# Fitting a helical minibinder to NicR

The starting design is an 86-residue helical minibinder that lies across helix, strand and loop residues of its target, the HTH-type transcriptional repressor NicR from Streptomyces.

Starting binder: SEDEETDGMSPEELMQYILEKLAAGDIEGLAELIDKAADKYEEQGVPVIDIAWAKLYLEAAEEGDDAEEDLAEQREILQAVFEANQ

Target: MVDEDDVVAVVMAASRLVMGMSARALAEVDETLSLPQLRTMVALEGCGPVKLAELAEVLGVNASTALRAVARLEAGGLVDRRANPDSRREVILTLTPSGAALVERVLRHRRREVAKLVEGVPPEARSGLVAGLRALLEVAGDRSIHVPEVAEEFRRVAP

A model of the two together, with the target as the first chain:
């Protein structure tokens, strides 16, 4: 019988595993970038052109934190600020082509690493793994994450 | 009134007024003054994206988190716009 504390412990261990994979994937692509910067770029990639307030909400941070994150990424050529053509006072944030390419490379690397792990998971355990993870994501109800029936969208909005 | 006085200012005069208010820590009504400056610059064909960006720092400062740093960044941005368009 698996109690709640055992589930928490396993989820925390899995979290450390995924964070490590993300850090390695990022370091192989561009070791000057941090995981928070990657998270910001992944959010922008998933949202498309977006206002600062929406980005801050997706990231779960206040406006000052979001402004600083964007400013650093813009200085690195990874994010652009643009005026909304329909409302000149509205600032829209987007990934540059370089930023989008960087995100794509990191996520592709991470997907390959996860795939290797899944290949080692016994086939009979895989449906339970999917069911458990989907249940956890549904309880979290994170509005920044859309959980489709196709796993593709996990890679676009996953922290 | 402040509205009448600032309506008559050039965008450069208004930006200087805004920068003086920021230096004094006087941010009441500043958002409207920034919008007015943007209107005047737009009439001259000057892009206003940096003014709009600076206004986001004002809004963040009004929320109270790290207000001093946010207003300092806003001032740097507006100062750069002022200097570039004299």
């Amino acid at each position: 019988m698996v109690d709640e504390d055992d589930v928490v412990a396993v989820v925390m261990a899995a979290s450390r595993l995924v964070m490590g994979m993300s850090a390695r994937a990022l370091a192989e692509v561009d070791e000057t970038l941090s995981l928070p910067q990657l998270r910001t770029m992944v959010a922008l990639e998933g949202c498309g052109p977006v206002k600062l307030a929406e980005l801050a909400e997706v990231l779960g941070v206040n406006a000052s934190t979001a402004l600083r994150a964007v400013a650093r990424l813009e200085a690195g050529g990874l994010v652009d600020r643009r005026a909304n053509p329909d409302s000149r006072r509205e600032v829209i944030l987007t990934l540059t082509p370089s930023g989008a390419a960087l995100v794509e490379r990191v996520l592709r690397h991470r997907r390959r690493e996860v795939a290797k792990l899944v290949e080692g998971v016994p086939p009979e355990a895989r449906s339970g793994l999917v069911a458990g993870l989907r249940a956890l994501l549904e309880v979290a109800g994170d509005r920044s994450i859309h959980v489709p029936e196709v796993a593709e969208e996990f890679r676009r909005v996953a922290p | 009134s402040e509205d009448e006085e600032t309506d008559g200012m050039s965008p450069e005069e208004l930006m200087q007024y805004i920068l003086e208010k920021l230096a004094a820590g006087d941010i009441e009504g500043l958002a409207e003054l920034i919008d007015k400056a943007a209107d005047k610059y737009e009439e001259q064909g000057v892009p206003v994206i940096d003014i709009a960006w600076a206004k986001l720092y004002l809004e963040a400062a009004e929320e109270g988190d790290d207000a001093e740093e946010d207003l300092a960044e806003q001032r740097e941005i507006l100062q750069a716009v002022f200097e570039a368009n004299q």

From binder helix 4, I49, W53, L56 and Y57 rest against a surface that includes target L52, L67, V70, A83, V91 and L93. Around them, acidic binder residues form salt bridges: D39 with target R89, E42 with target R88 and R89, D50 with target R81, and D66, E69 and D70 with target R68.

All structures and binding changes here are computed predictions, with no measurement to confirm them. Each step mutates the binder and is compared with the best design so far.

## 1. I49M

What does I49M, in helix 4, do to predicted affinity?

It decreases. Isoleucine touches target R82, A83 and V91, while methionine trades V91 for target R81. A branched, less flexible side chain may fit these strands better. I49 stays.

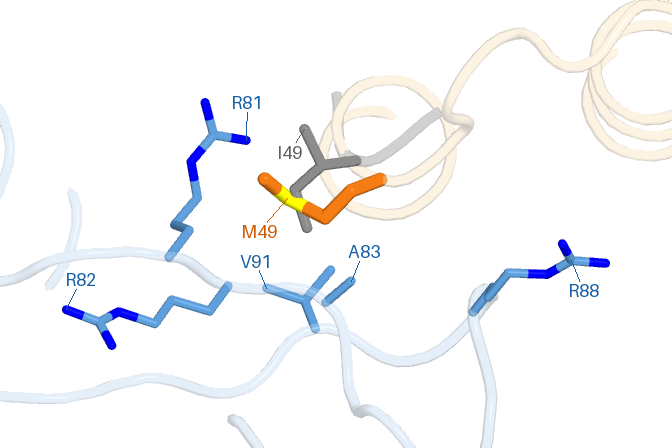
I49M beside target R81, R82, A83 and V91, with the old side chain gray, the new one orange and target residues blue. Only one of the repeated predictions is pictured each time, with dashes for its possible hydrogen bonds; the description keeps to bonds found in a majority of the models.

## 2. D35N and A60Y

How do D35N in helix 3 and A60Y in helix 4 fare together?

The calculation strongly disfavors the pair, and it is dropped. Binder D35 only grazed target R89, and A60 sat against target A63. The variant cannot be placed reliably. Tyrosine may crowd a space suited to alanine, but neither mutation is tested alone.

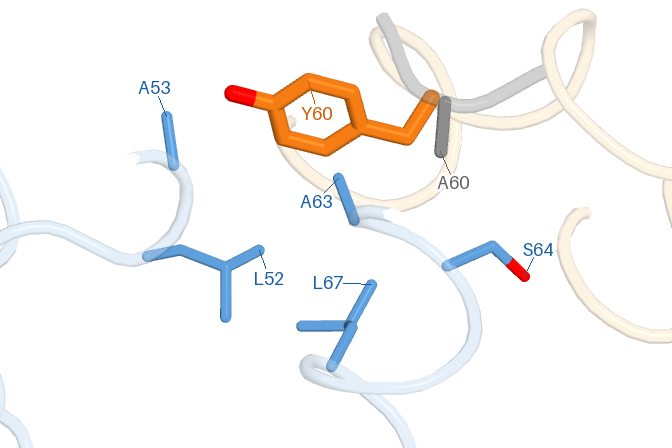
A60Y with target L52, A63, S64 and L67.

## 3. E69I

Is E69I, in helix 5, expected to help or hurt?

It is expected to hurt greatly, so E69 stays. Isoleucine cannot replace the glutamate's salt bridge to target R68. That is a plausible cause, although the variant has no dependable pose to inspect.

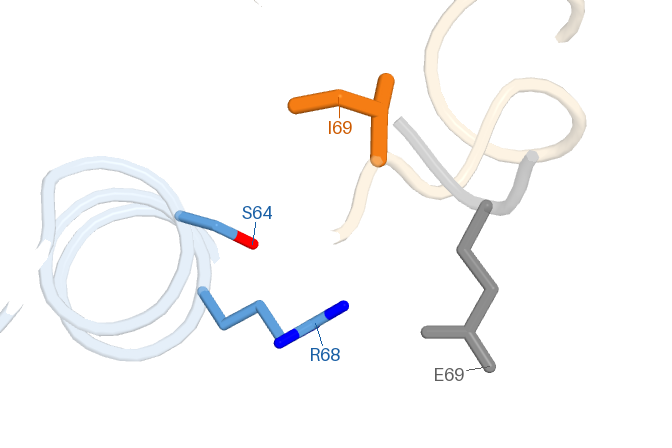
E69I with target S64 and R68.

## 4. E42D

What happens when E42D shortens an acidic side chain in helix 3?

Predicted affinity decreases sharply, and E42 is retained. Glutamate pairs with target R88 and R89. Aspartate has the same charge, which suggests that reach matters, but its position in the complex is uncertain.

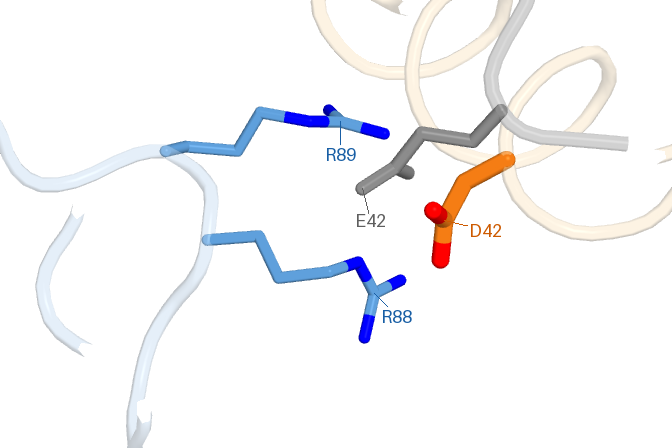
E42D laid onto the earlier design's pose, with target R88 and R89.

## 5. Q74M

How does the calculation judge Q74M, in helix 5?

It favors the mutation, which is carried forward. Neither glutamine nor methionine makes lasting contact with the target, so the contacts do not explain the gain.

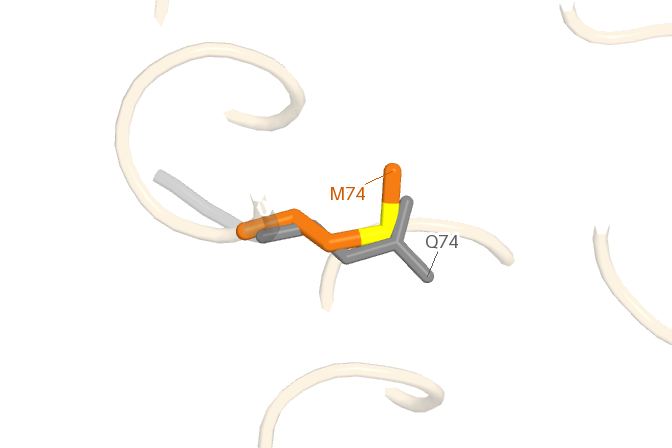
Q74M, with no target residue near enough to draw.

## 6. D50T and L56V

What comes of adding D50T and L56V, both in helix 4?

The result is inferior by the score and is set aside. T50 gives up the salt bridge to target R81, and the shorter V56 keeps target L52 but loses L67. Binder D66 and D70 also lose interactions with target R68. Any of these losses could contribute.

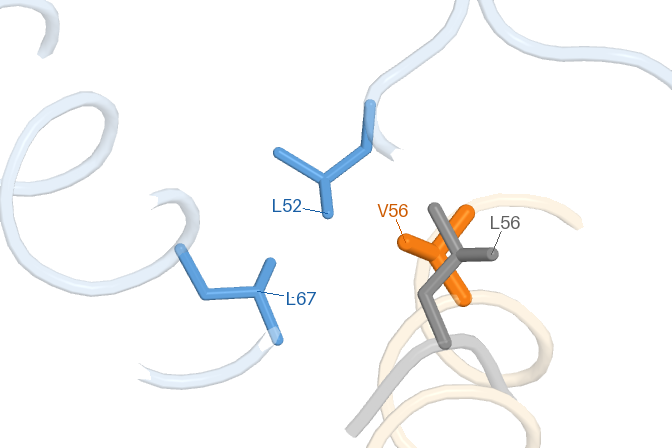
L56V with target L52 and L67.

## 7. I49A

How does trimming a helix 4 side chain with I49A turn out?

It is predicted to diminish binding greatly. In the best design so far, I49 meets target R81, R82 and A83, whereas alanine reaches only A83. Since methionine cost less, this position seems to need bulk to cover the strands. I49 stays.

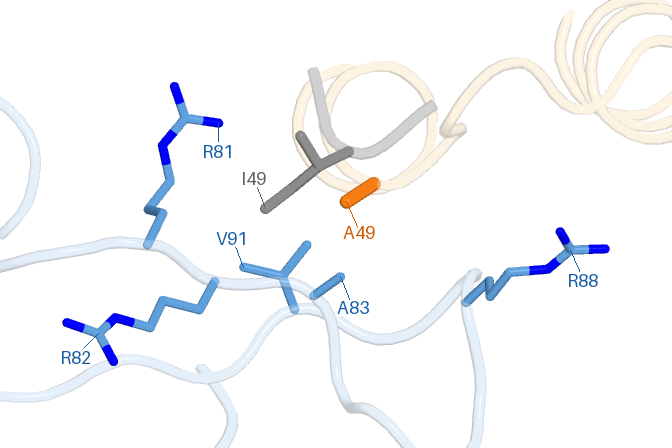
I49A with target R81, R82, A83 and V91.

## 8. W53L

What is the effect of W53L, in the middle of helix 4?

A large decrease in predicted affinity rules it out. Tryptophan spans target L67, V70, R81, V91 and L93, but leucine keeps only R81. Being hydrophobic is apparently not enough: the broad indole ring can bridge the target's helix and strands.

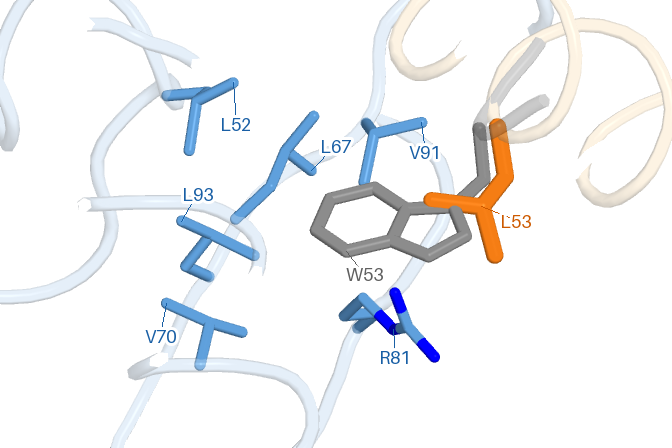
W53L with target L67, V70, R81, V91 and L93.

## 9. L56N and D70M

Which way does the prediction move with L56N in helix 4 and D70M in helix 5?

Predicted affinity increases, and both mutations join Q74M in the best design so far. N56 still touches target L52 but leaves L67. M70 lies against target S64, giving up aspartate's hydrogen bond to it and the salt bridge to target R68.

Elsewhere, binder D65 gains a hydrogen bond to target N62, I49 reaches target V91 and W53 reaches target L52, while some packing against target A63, R68 and A83 disappears. The benefit may come from this resettling, and neither mutation can be credited alone.

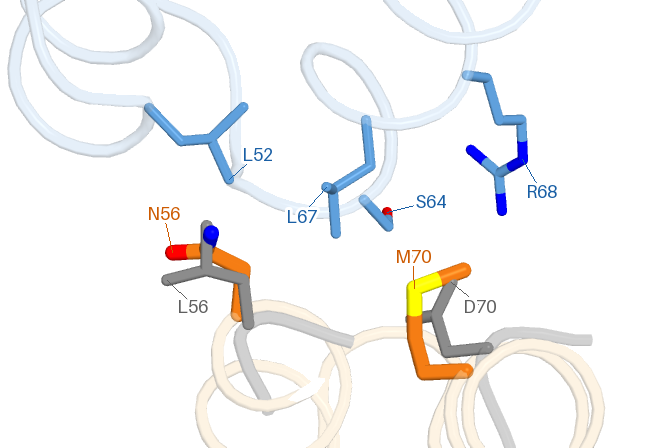
D70M and L56N with target L52, S64, L67 and R68.

## 10. Y57M

Does Y57M, in helix 4, raise or lower predicted affinity?

It lowers it, so Y57 remains. Both side chains contact target L67, so no lost partner explains the result. A flat, rigid ring may cover that leucine better than a flexible chain does.

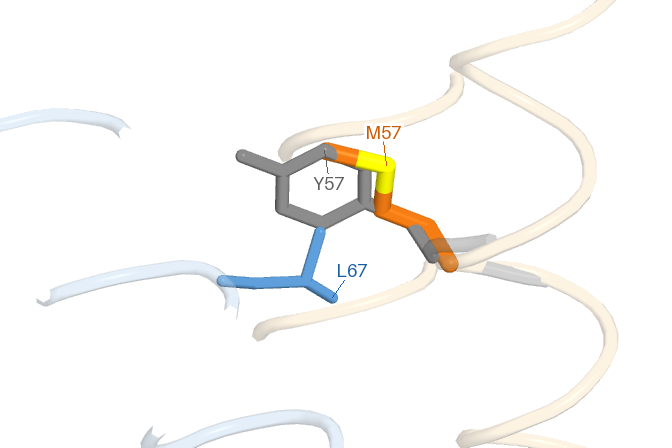
Y57M with target L67.

## 11. A38Y and D65N

What follows from A38Y in helix 3 together with D65N in the loop before helix 5?

Predicted affinity is essentially unchanged, and neither is adopted. Where alanine only brushed target R89, Y38 leans on R88 and R89 and hydrogen-bonds to the R88 backbone. N65 keeps touching target N62 but loses aspartate's hydrogen bonds to target N62, S64 and the backbone of A63 and S64. Target R89 also switches its salt bridge from binder E42 to D35. Gains and losses may cancel.

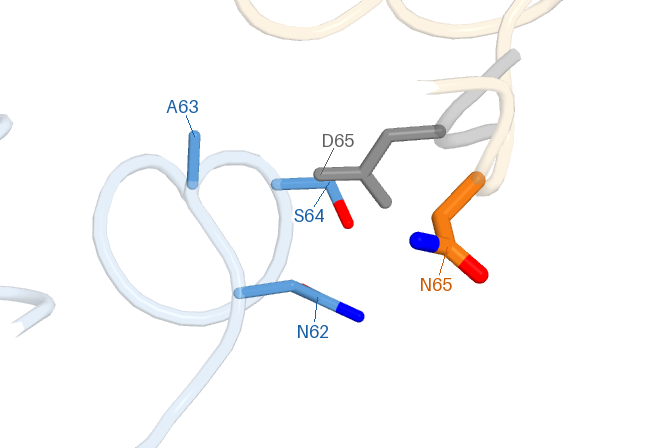
D65N with target N62, A63 and S64.

## 12. A52Y

How does the design respond to a larger side chain in helix 4, A52Y?

It is about level by the score, and binder A52 stays. Tyrosine preserves the contact with target R89 and adds a hydrogen bond to target R88, while R89 again exchanges binder E42 for D35. An exposed hydrogen bond competes with water and may bring little net benefit.

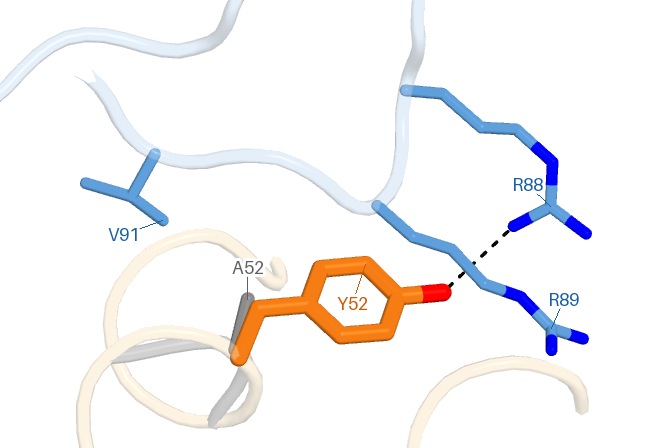
A52Y with target R88, R89 and V91.

## 13. Y57V

What does the calculation make of Y57V, in helix 4?

It is strongly disfavored and discarded. Tyrosine rested on target L67, whereas valine scarcely reaches target L52 or L67. Binder W53 also loses target V70, and I49 loses target R81. The milder cost of methionine suggests that length matters, and valine's low helix propensity may add to the penalty.

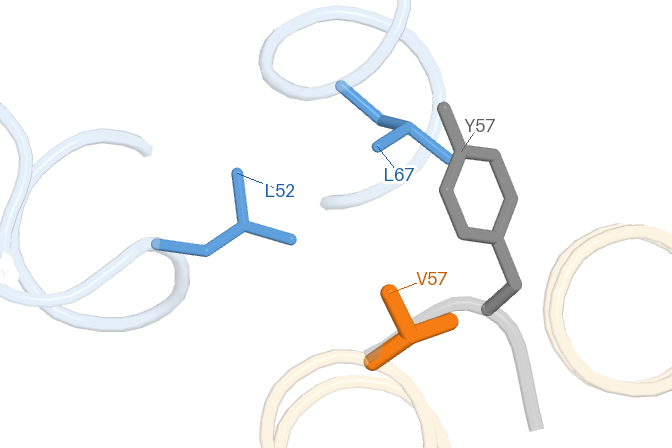
Y57V with target L52 and L67.

## 14. D39S and W53E

Where do D39S in helix 3 and W53E in helix 4 leave the design?

It is far inferior by the score, and neither is kept. S39 replaces a salt bridge to target R89 with a hydrogen bond. E53 touches only target R81, abandoning the hydrophobic patch, and binder D65 loses its hydrogen bonds to the target backbone. Step 8 makes the missing tryptophan a likely cause, though D39S may contribute.

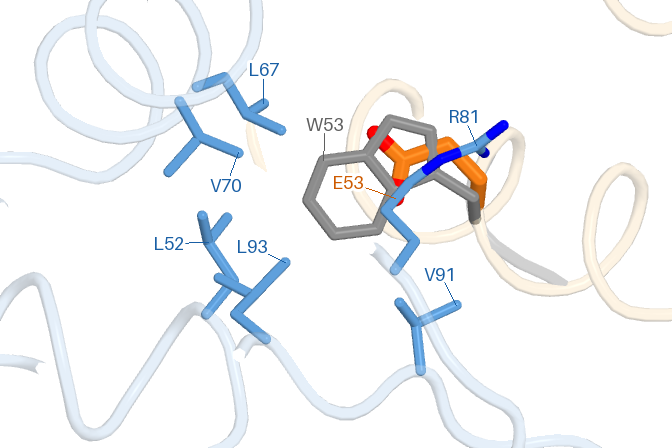
W53E with target L52, L67, V70, R81, V91 and L93.

## 15. D39W and W53F

What if the same positions instead receive D39W and W53F?

This pair is expected to hurt and is dropped. W39 makes no stable target contact, and target R89 also loses interactions with binder E42 and A52. F53 holds target L67, R81, V91 and L93 but misses L52 and V70. The smaller ring seems to do part of tryptophan's job, although its effect is not isolated.

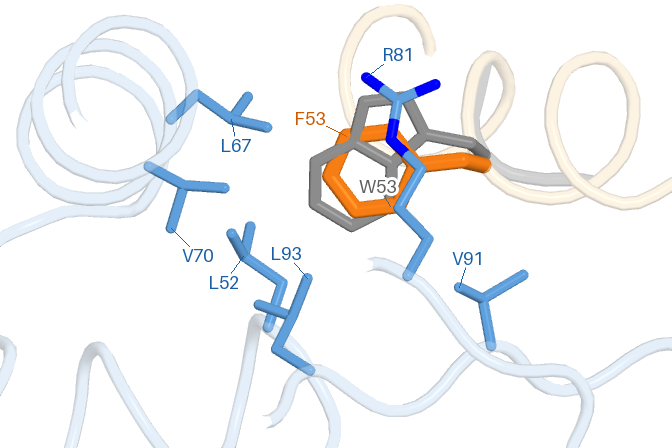
W53F with target L52, L67, V70, R81, V91 and L93.

## 16. E42L and I49K

How do E42L in helix 3 and I49K in helix 4 perform?

Together they are predicted to diminish binding, so neither is carried forward. L42 touches target R88 and R89 but cannot form salt bridges. K49 meets target A83 in place of R81, R82 and V91. Removing an acid and adding a base probably both suit this arginine-rich surface poorly.

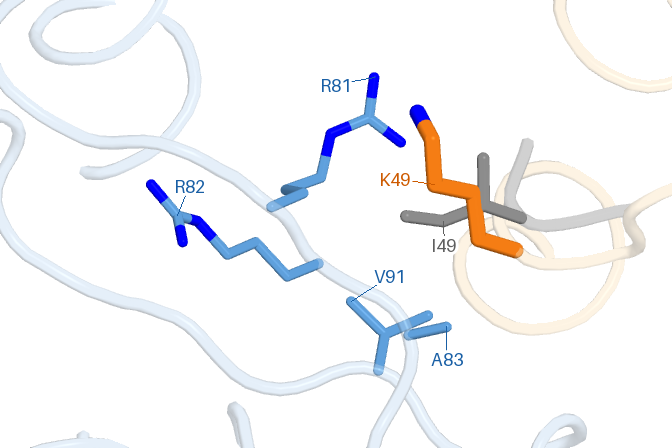
I49K with target R81, R82, A83 and V91.

## 17. W53L and Y57V

What results from combining W53L and Y57V in helix 4?

Predicted affinity decreases greatly, and the pair is rejected. L53 retains only target R81 and V91, while V57 still meets target L67. The binder shifts, with its D66 taking up contact with target N62 as D65 lets go. The new placement apparently cannot make up for the missing rings.

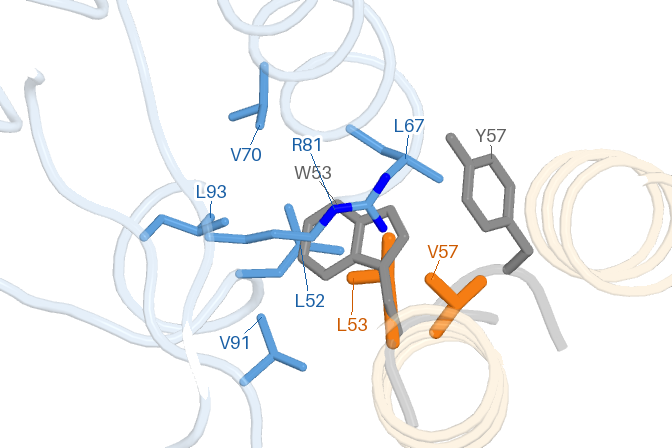
W53L and Y57V with target L52, L67, V70, R81, V91 and L93.

## What NicR wants from a binder

The overall best design comes from step 9 and carries L56N, D70M and Q74M. It is far superior to the start by the score, and its interface is predicted with confidence.

Final binder: SEDEETDGMSPEELMQYILEKLAAGDIEGLAELIDKAADKYEEQGVPVIDIAWAKNYLEAAEEGDDAEEMLAEMREILQAVFEANQ

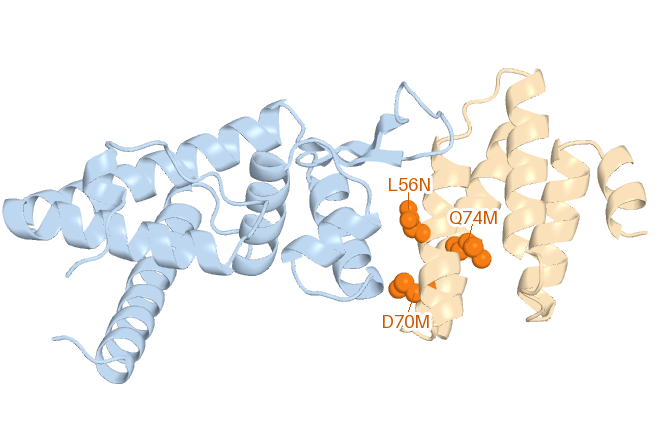
The final complex, with the target pale blue, the binder pale orange and the side chains changed by L56N, D70M and Q74M as orange spheres.

The predictions favor large hydrophobic side chains on binder helix 4: tryptophan at 53 across target L52, L67, V70, V91 and L93, tyrosine at 57 against target L67, and isoleucine at 49 on the strands. Around this core they favor glutamate at 42 for target R88 and R89, and at 69 for target R68. Binder D39, D50 and D65 supply further polar contacts, although each was changed only alongside another mutation.

Binder N56 and M70 are favored as a pair, and M74 for reasons the contacts do not reveal. Variants with tyrosine at 38 or 52 bring no clear predicted gain. The calculations argue against shrinking binder positions 49, 53 or 57, shortening the acid at 42 or removing the one at 69. On the weaker evidence of paired mutations, they also discourage bulk at 60 and positive charge at 49.